Antibody variants against a Corynebacterium DUF6968 protein

The target is a DUF6968 domain-containing protein from Corynebacterium.

Target sequence: MAFIETPVLQRVLQKLDGSSIEILVSAPVLEGQDWFTNWSIKGLEDGDVNLSSGGIDSMQSMMFALSAIGDRIAAEQQELLFMGSESLQLLRTAPPIEPDLWSASVQAPTA

Starting antibody Fv, numbered sequentially along each chain: VH: QVQLVQSGAEVKKPGASVKVSCKASGYTFLYYNMHWVRQAPGQGLEWMGYIFTPNGFTKYNEKFRGKATMTSDTSASTAYMELSSLRSDDTAVYYCARNSNTNESMAYWGQGTTVTVSS VL: DIVMTQSPSTLSASVGDRVTITCKASQDIDDFLAWYQQKPGKAPKLLISDANKLRSGVPSRFSGSGSGTEFTLTISSLQPDDFATYFCQQYYSHPFTFGQGTKLEIK

Computed backbone of the complex, before any changes:
Amino acid sequence: MAFIETPVLQRVLQKLDGSSIEILVSAPVLEGQDWFTNWSIKGLEDGDVNLSSGGIDSMQSMMFALSAIGDRIAAEQQELLFMGSESLQLLRTAPPIEPDLWSASVQAPTA
Amino acid sequence: QVQLVQSGAEVKKPGASVKVSCKASGYTFLYYNMHWVRQAPGQGLEWMGYIFTPNGFTKYNEKFRGKATMTSDTSASTAYMELSSLRSDDTAVYYCARNSNTNESMAYWGQGTTVTVSS
Amino acid sequence: DIVMTQSPSTLSASVGDRVTITCKASQDIDDFLAWYQQKPGKAPKLLISDANKLRSGVPSRFSGSGSGTEFTLTISSLQPDDFATYFCQQYYSHPFTFGQGTKLEIK
């Protein structure tokens, strides 16, 4: 079985050589008392990424998955494009503005 | 390079508590889970759980829920695991470990912290 | 919990031998399996992830195979540095679980 059998979210990014990577996100699933969202990044040079993000409810697990995806992509040392733009519009974990607050940001498209 | 440096060995009496630290360097602390694994003397490895460092979400192996408390200090790039109400069968080496870049396997390990509980 | 069972528990071999260690999962874990090497007094070292992906810097004499419920670690030509205890581990579902270990000893 594929790690992501039925994705609920998808994005395609392009490498500068014209090949692509694909981001896939599953629906959150309850596991015991916690929710988990599986996500994959396929086509990376070092191989596919298959990871899971947990949360106390489905919304939290999804938010953490989206932020983890953006952070993982940012750790890549290669340039990627989304629809021709260097603005990938992926959620990123941001430094907290206030203590005890989780923060995230997304780069807005430029004109 | 990724390094995980753990606090030194501890000798404790039954009923006490202990807090083990794991200081990370060489990577962005917020981007990865920190796992804890124990190994009793002469025994195999046992996964205790992990902490998601950006917000403190923890997943415990239910065997250790209530015994172990995992926390982190993002400004110090340090994860902590506290063991409470120690008993002699808590005597073990405790490792911190970080997941790999591509999957949930544990690619980087601390050197281990020996906790000895004796009366 | 998913039980990981290794065989054999102890394996005696000589330098230059080909050795195989088997790990069996109590349920289908796809390919979410890692192999670790541990020497006395040291932390485990990741050798293989996703059943067959050799970690960078690990000698090519190590290989992994299998999927589903049965997995193998193979050392094609045993070297002195390879005498250690080996653990498999599943990361398919929580709690993550390890096999009981296989001690590889010099004959």

All structures and binding effects described here are computed predictions, and none has been measured.

The first mutant carries heavy-chain N103P in CDR-H3, where the asparagine only grazes target Asn50 and Leu51. The predicted effect is strongly negative, so the start remains the running best. Proline rests against target Phe3 and Asn50, while heavy-chain Asn101 trades its backbone hydrogen bond with target Arg72 for one with Asn50. Heavy-chain Tyr31 also switches hydrogen-bond partners. Proline's restricted backbone probably reshapes the loop.

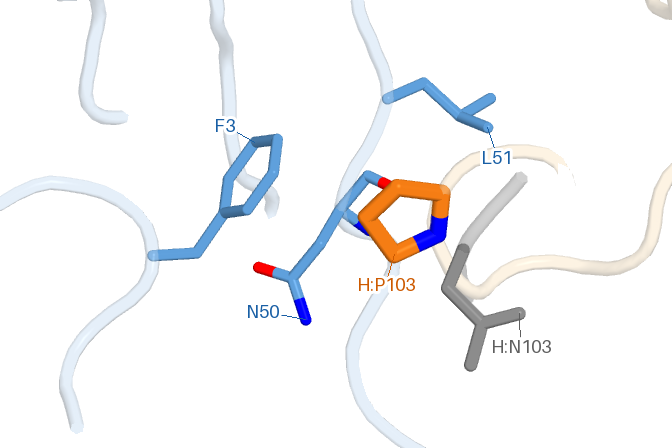
Heavy-chain N103P with the old binder laid onto the new pose, showing the old side chain in gray, the new one in orange and target Phe3, Asn50 and Leu51 in blue. Only one of the repeated predictions is pictured each time, with dashes for its possible hydrogen bonds; the discussion ignores those that don't recur across predictions.

Next come heavy-chain F52Y in CDR-H2 and E104P in CDR-H3, whose original residues lie against target Phe64 and Leu51, respectively. Here the predicted effect is positive, and both changes enter the running best. Tyr52 brushes target Ala68, and Pro104 keeps the Leu51 contact. Proline may suit that nonpolar neighbour better than a charged glutamate does, but neither change is tested alone.

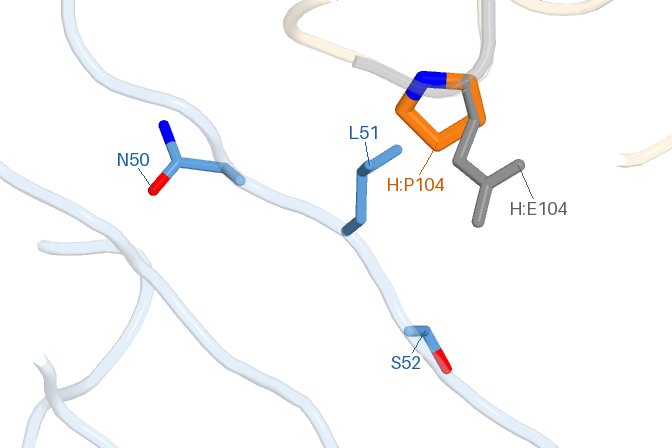
Heavy-chain E104P beside target Asn50, Leu51 and Ser52.

Heavy-chain P54G replaces a CDR-H2 proline that now makes only glancing contact with target Thr93 and Trp102. The change has a positive predicted effect and is carried forward. Glycine touches the same residues just as lightly, so the contacts do not explain the gain. Its flexible backbone may let the loop settle more easily.

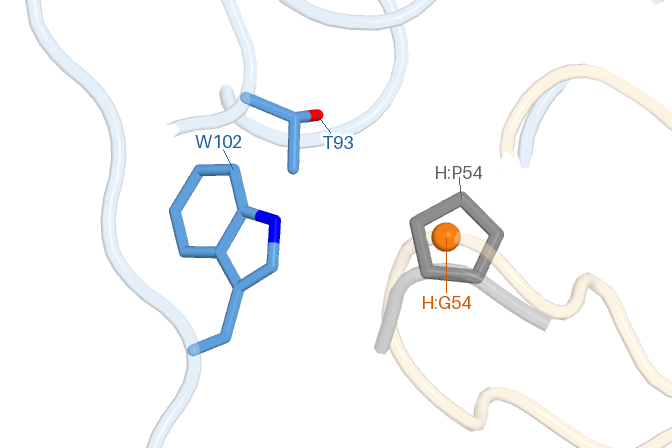
Heavy-chain P54G near target Thr93 and Trp102.

Heavy-chain K59D is paired with heavy-chain N101L. Lys59 forms a salt bridge with target Asp34 and leans on Phe36, while the Asn101 backbone hydrogen-bonds to target Arg72. The pair's predicted effect is strongly negative. Leu101 preserves the backbone bond, but Asp59 puts a negative charge beside target Asp34. Repulsion is a likely cost, even though heavy-chain Arg65 picks up a salt bridge to that aspartate.

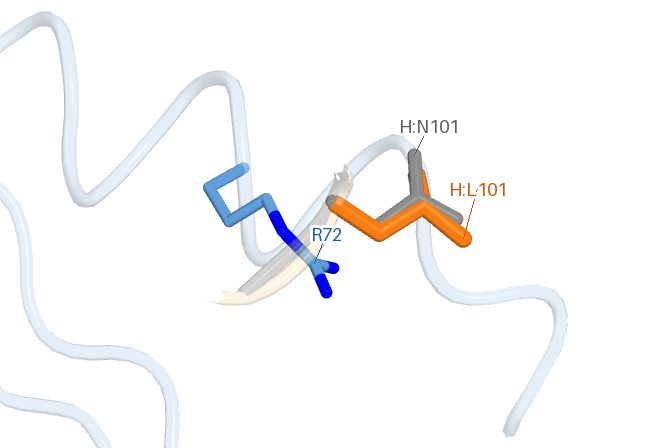
Heavy-chain N101L with target Arg72.

Another mutant combines heavy-chain P104F, at the contact with target Leu51, and light-chain F32L, at the CDR-L1 contact with target Phe3. The predicted effect is about neutral, and the running best stays as it is. Phe104 reaches target Ser52 as well as Leu51, whereas Leu32 scarcely reaches Phe3. A gain may offset a loss, or both changes may matter little.

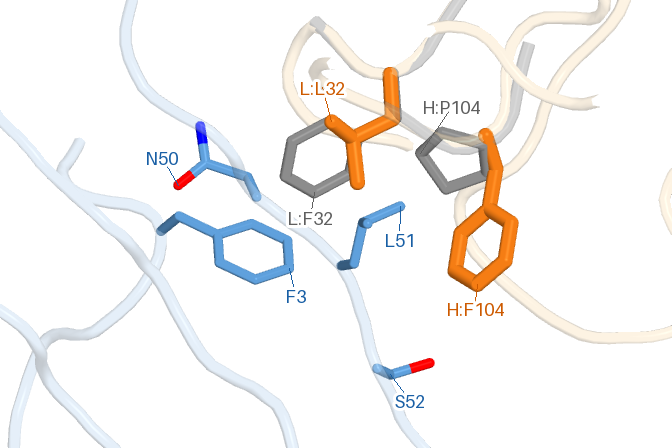
Heavy-chain P104F and light-chain F32L with target Phe3, Asn50, Leu51 and Ser52.

Heavy-chain N55V and F57K both fall in CDR-H2. Asn55 sits against target Phe64 and Trp102, and Phe57 covers target Asp34, Phe36, Gly54 and Gly55. Together they have a strongly negative predicted effect. The antibody can no longer be placed reliably, so no new contacts can be read. Exchanging a flat ring for a flexible, charged chain may remove an anchor, though the valine could also contribute.

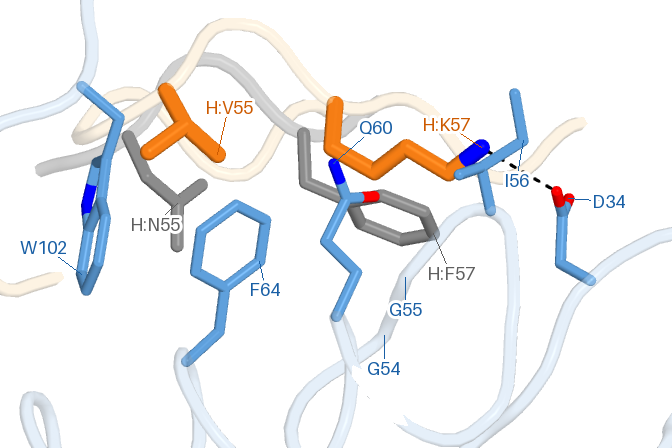
Heavy-chain N55V and F57K with target residues including Asp34, Gly54, Gly55, Phe64 and Trp102.

Heavy-chain F57N alters only the ring over that patch around target Phe36. Again the predicted effect is strongly negative. The modelled binding position is uncertain here too. Since a single change is enough, the interface probably depends on a broad surface that a small polar amide cannot supply.

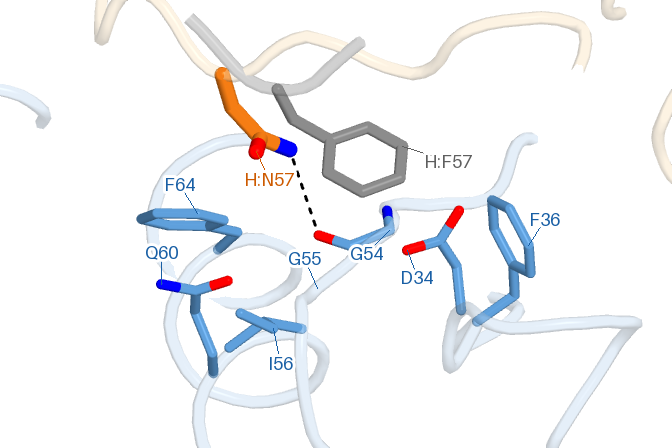
Heavy-chain F57N with target residues including Asp34, Phe36, Gly54, Gly55 and Phe64.

The next mutant joins heavy-chain Y31A and T102W. Tyr31, in CDR-H1, contacts target Asp71 and Ala75 and hydrogen-bonds to Arg92. Thr102, in CDR-H3, contacts target Asp48 and Val49 and bonds backbone to backbone with Asn50. The predicted effect is positive, making this the running best. The new tryptophan keeps the Asn50 bond, lies against target Asp46 and Gly47, and hydrogen-bonds to the Asp46 backbone. Ala31 retains only the contact with target Asp71, which heavy-chain Leu30 now shares. The indole's broad face and NH donor offer a plausible explanation, although the credit cannot be divided between the changes.

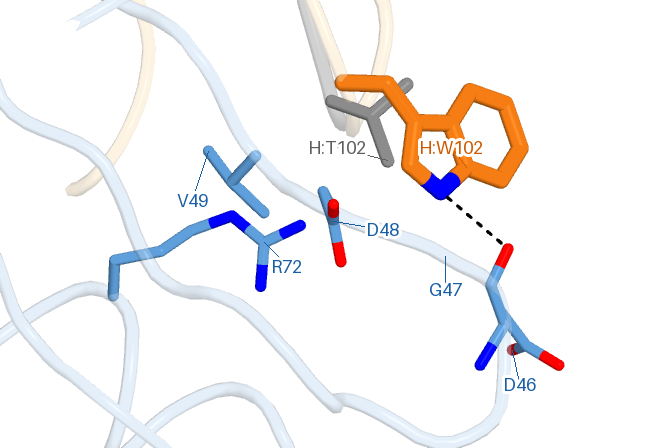
Heavy-chain T102W with target Asp46, Gly47, Asp48, Val49 and Arg72.

Heavy-chain P104I comes with light-chain H94W. Pro104 rests on target Leu51, while His94, in CDR-L3, contacts target Glu31 and Phe36 and hydrogen-bonds to Glu31 through both backbone and side chain. This combination gives a negative predicted effect. Ile104 only skims target Asn50 and Leu51, and Trp94 keeps a side-chain bond to Glu31 but loses the backbone one. Either loss could be responsible.

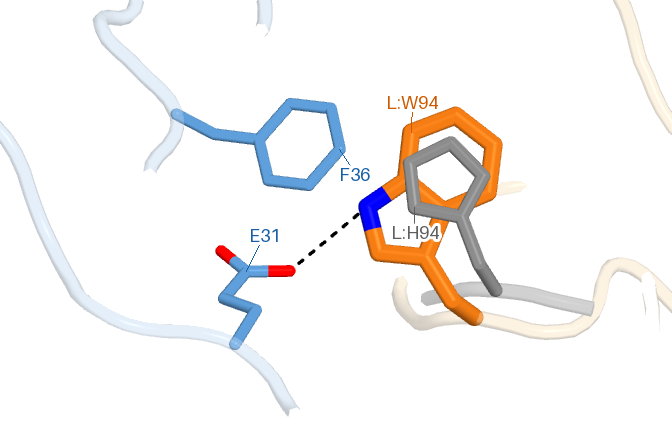
Light-chain H94W beside target Glu31 and Phe36.

Heavy-chain N55W and P104Q replace the asparagine beside target Phe64 and Trp102 and the proline beside target Leu51. Their predicted effect is strongly negative. Both new residues keep those contacts, and Trp55 adds contact with target Thr93 and a hydrogen bond to Ser67. However, heavy-chain Leu30 and Ala31 leave target Asp71, with Leu30 moving to Thr93. The bulky ring may displace CDR-H1, or CDR-H3 may miss the proline's rigidity. Added local contacts need not improve the whole interface.

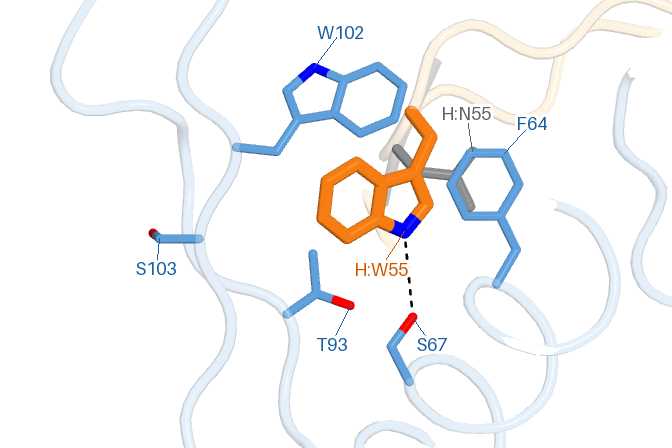
Heavy-chain N55W with target Phe64, Ser67, Thr93, Trp102 and Ser103.

Heavy-chain F57H and W102Y each exchange one aromatic ring for another. In the running best, Phe57 spans target Asp34, Phe36, Gly54, Gly55 and Phe64, and heavy-chain Trp102 engages target Asp46, Gly47 and Asn50. The predicted effect comes out negative. Tyr102 reproduces the tryptophan's contacts, including its hydrogen bonds, whereas His57 loses target Asp34 and Phe36. That makes the histidine the likelier cause.

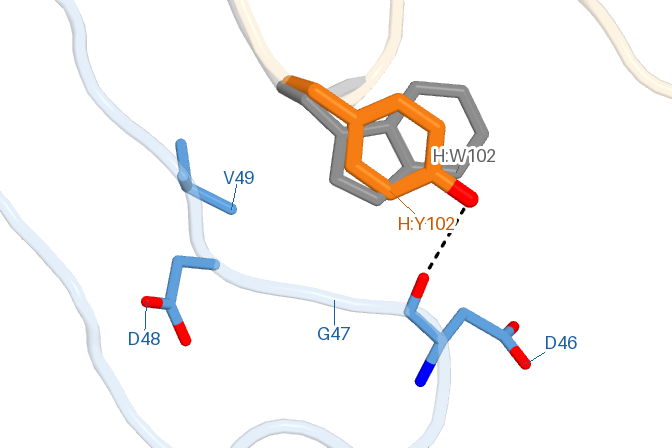
Heavy-chain W102Y with target Asp46, Gly47, Asp48 and Val49.

Heavy-chain Y32L and F57V remove the CDR-H1 ring lying against target Arg72 and the CDR-H2 ring over the target's Phe36 patch. A strongly negative predicted effect follows. Leu32 finds no stable contact, and Val57 reaches only target Gly54 and Gly55. The antibody shifts, breaking the salt bridge between heavy-chain Lys59 and target Asp34 and rearranging the contacts at target Asp71. One or both rings probably help set its orientation.

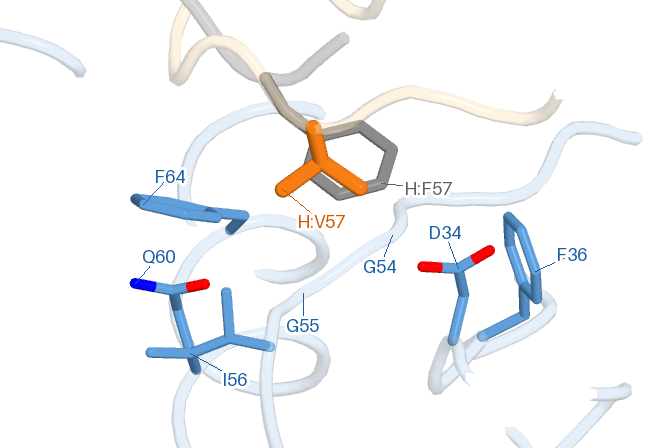
Heavy-chain F57V with target residues including Asp34, Phe36, Gly54, Gly55 and Phe64.

Heavy-chain A31K replaces the alanine touching target Asp71. For this single change, the predicted effect is strongly negative. Lysine contacts Asp71 and hydrogen-bonds to its backbone, but also approaches the positive charge of target Arg92. Heavy-chain Leu30 and Phe57 lose their contacts with target Asp71 and Phe64, respectively. Repulsion and added bulk probably outweigh the new bond, which is a reason to check every nearby charge before pairing a lysine with an aspartate.

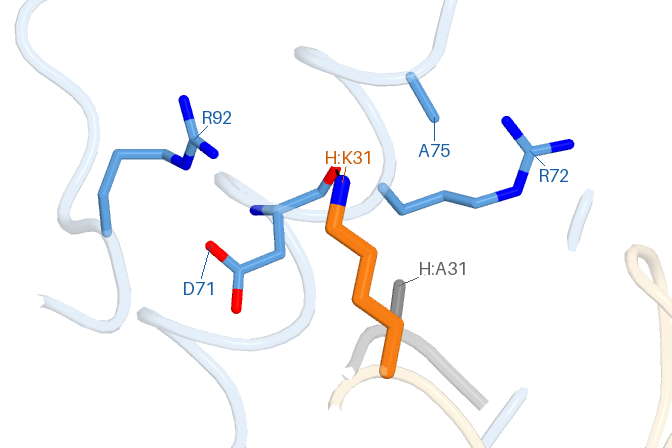
Heavy-chain A31K with target Asp71, Arg72, Ala75 and Arg92.

Heavy-chain Y32R is combined with light-chain S93N. Tyr32 lies against target Arg72, and Ser93 just grazes target Glu31. The mutant's predicted effect is negative. Asn93 remains peripheral, while Arg32 brings a like charge close to target Arg72 and heavy-chain Leu30 loses target Asp71. Replacing aromatic packing with repulsion is the more plausible cause, though it is not isolated.

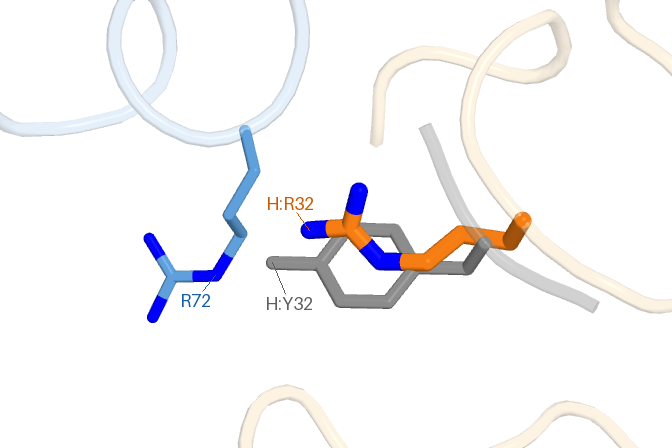
Heavy-chain Y32R beside target Arg72.

Light-chain H94L changes only the histidine that hydrogen-bonds to target Glu31 and touches Phe36. Relative to the running best, the predicted effect is negative. Leucine keeps the backbone bond and the Phe36 contact, but loses the side-chain bond and packing with Glu31. This suggests that the polar ring contributes more than nonpolar bulk alone can.

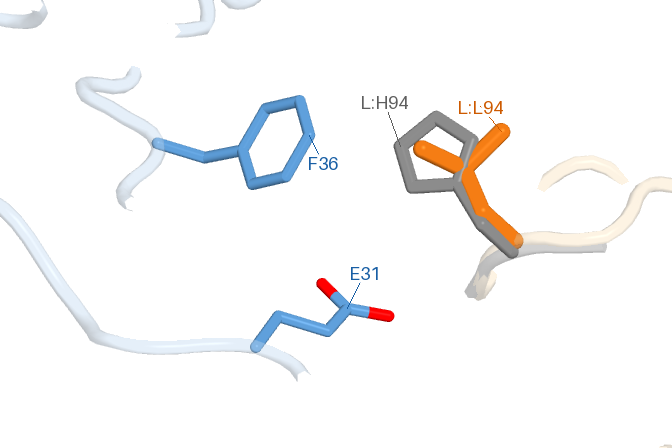
Light-chain H94L with target Glu31 and Phe36.

Light-chain H94V puts a shorter, branched residue at the same site beside target Glu31 and Phe36. It too has a negative predicted effect. Valine retains only the Phe36 contact. Tryptophan, leucine and valine each give up some hydrogen bonding to Glu31, which may be why histidine is favored.

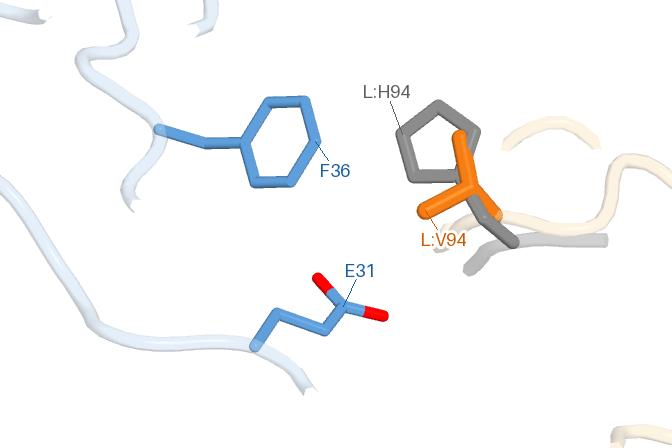
Light-chain H94V with target Glu31 and Phe36.

Heavy-chain F57H now appears alone, replacing the ring that spans target Asp34, Phe36, Gly54, Gly55 and Phe64. The predicted effect is negative, as it is in combination with W102Y. Histidine again keeps the glycines and Phe64 but misses Asp34 and Phe36. Its smaller, more polar ring seems to cover too little of the patch, and could by itself account for the earlier pair's result.

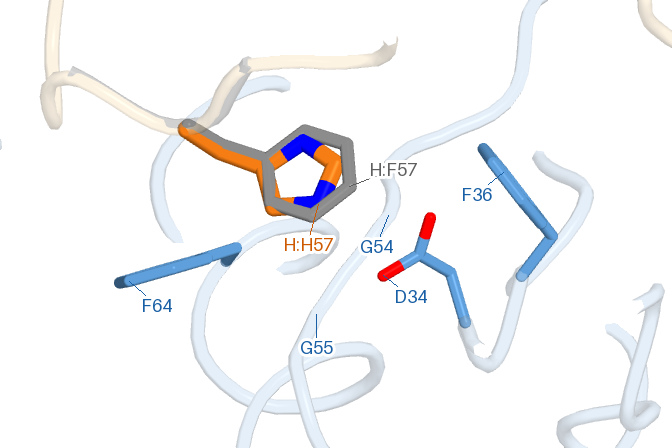
Heavy-chain F57H with target Asp34, Phe36, Gly54, Gly55 and Phe64.

Heavy-chain F57R and K59R replace that same ring and the lysine that pairs with target Asp34 and touches Phe36. For these changes the predicted effect is strongly negative. No dependable arrangement of the complex emerges. Since K59R preserves the charge and every other replacement of Phe57 accompanies a decline, the missing ring is the likelier cause.

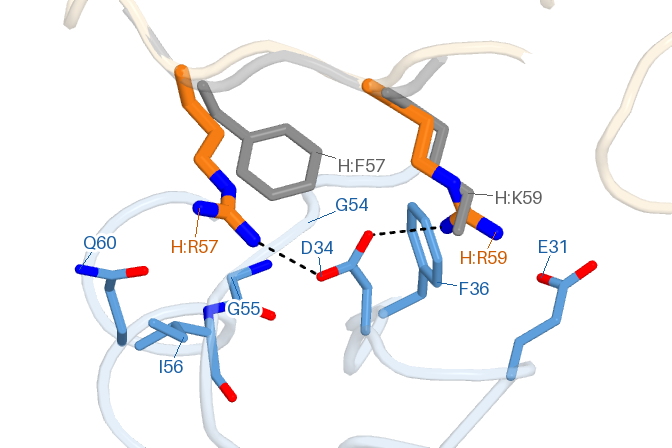
Heavy-chain F57R and K59R with target residues including Glu31, Asp34, Phe36, Gly54 and Gly55.

The best design overall carries heavy-chain Y31A, F52Y, P54G, T102W and E104P, with the light chain unchanged. Against the start, their combined predicted effect is strongly positive, and the interface is modelled with confidence.

Final sequence: VH: QVQLVQSGAEVKKPGASVKVSCKASGYTFLAYNMHWVRQAPGQGLEWMGYIYTGNGFTKYNEKFRGKATMTSDTSASTAYMELSSLRSDDTAVYYCARNSNWNPSMAYWGQGTTVTVSS VL: DIVMTQSPSTLSASVGDRVTITCKASQDIDDFLAWYQQKPGKAPKLLISDANKLRSGVPSRFSGSGSGTEFTLTISSLQPDDFATYFCQQYYSHPFTFGQGTKLEIK

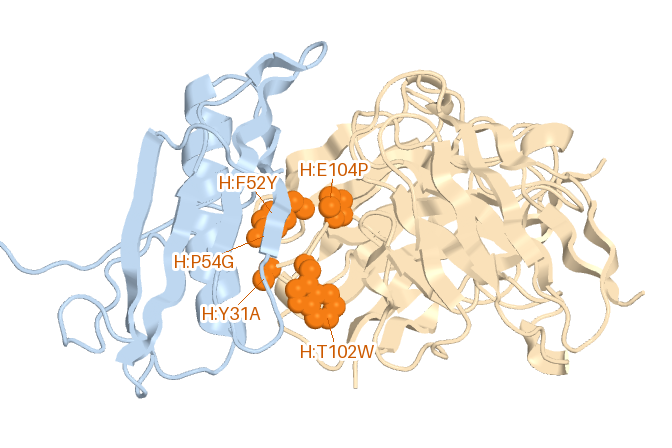
The whole final complex, with the target in pale blue, the binder in pale orange and the side chains that differ from the start as orange spheres.

Against this target, the predictions most clearly favor heavy-chain Phe57, whose nonpolar ring covers the patch around target Phe36, Gly54, Gly55 and Phe64. Nearby they favor heavy-chain Lys59 opposite target Asp34 and light-chain His94 hydrogen-bonded to target Glu31. Heavy-chain position 54 does better as glycine than proline, and in the final model its backbone bonds to target Trp102.

Paired changes give less direct support to the other heavy-chain preferences. These are a large aromatic hydrogen-bond donor at 102 for target Asp46 and Gly47, Pro104 against target Leu51, Tyr52 against target Ala68, Tyr32 against target Arg72, a small residue at 31 and asparagine at 55.

The predictions disfavor small, polar or charged replacements for heavy-chain Phe57, proline at heavy-chain 103 and aliphatic residues at light-chain 94. They also argue against placing like charges together, whether an acid at heavy-chain 59 beside target Asp34 or a base at heavy-chain 31 or 32 beside target Arg92 or Arg72.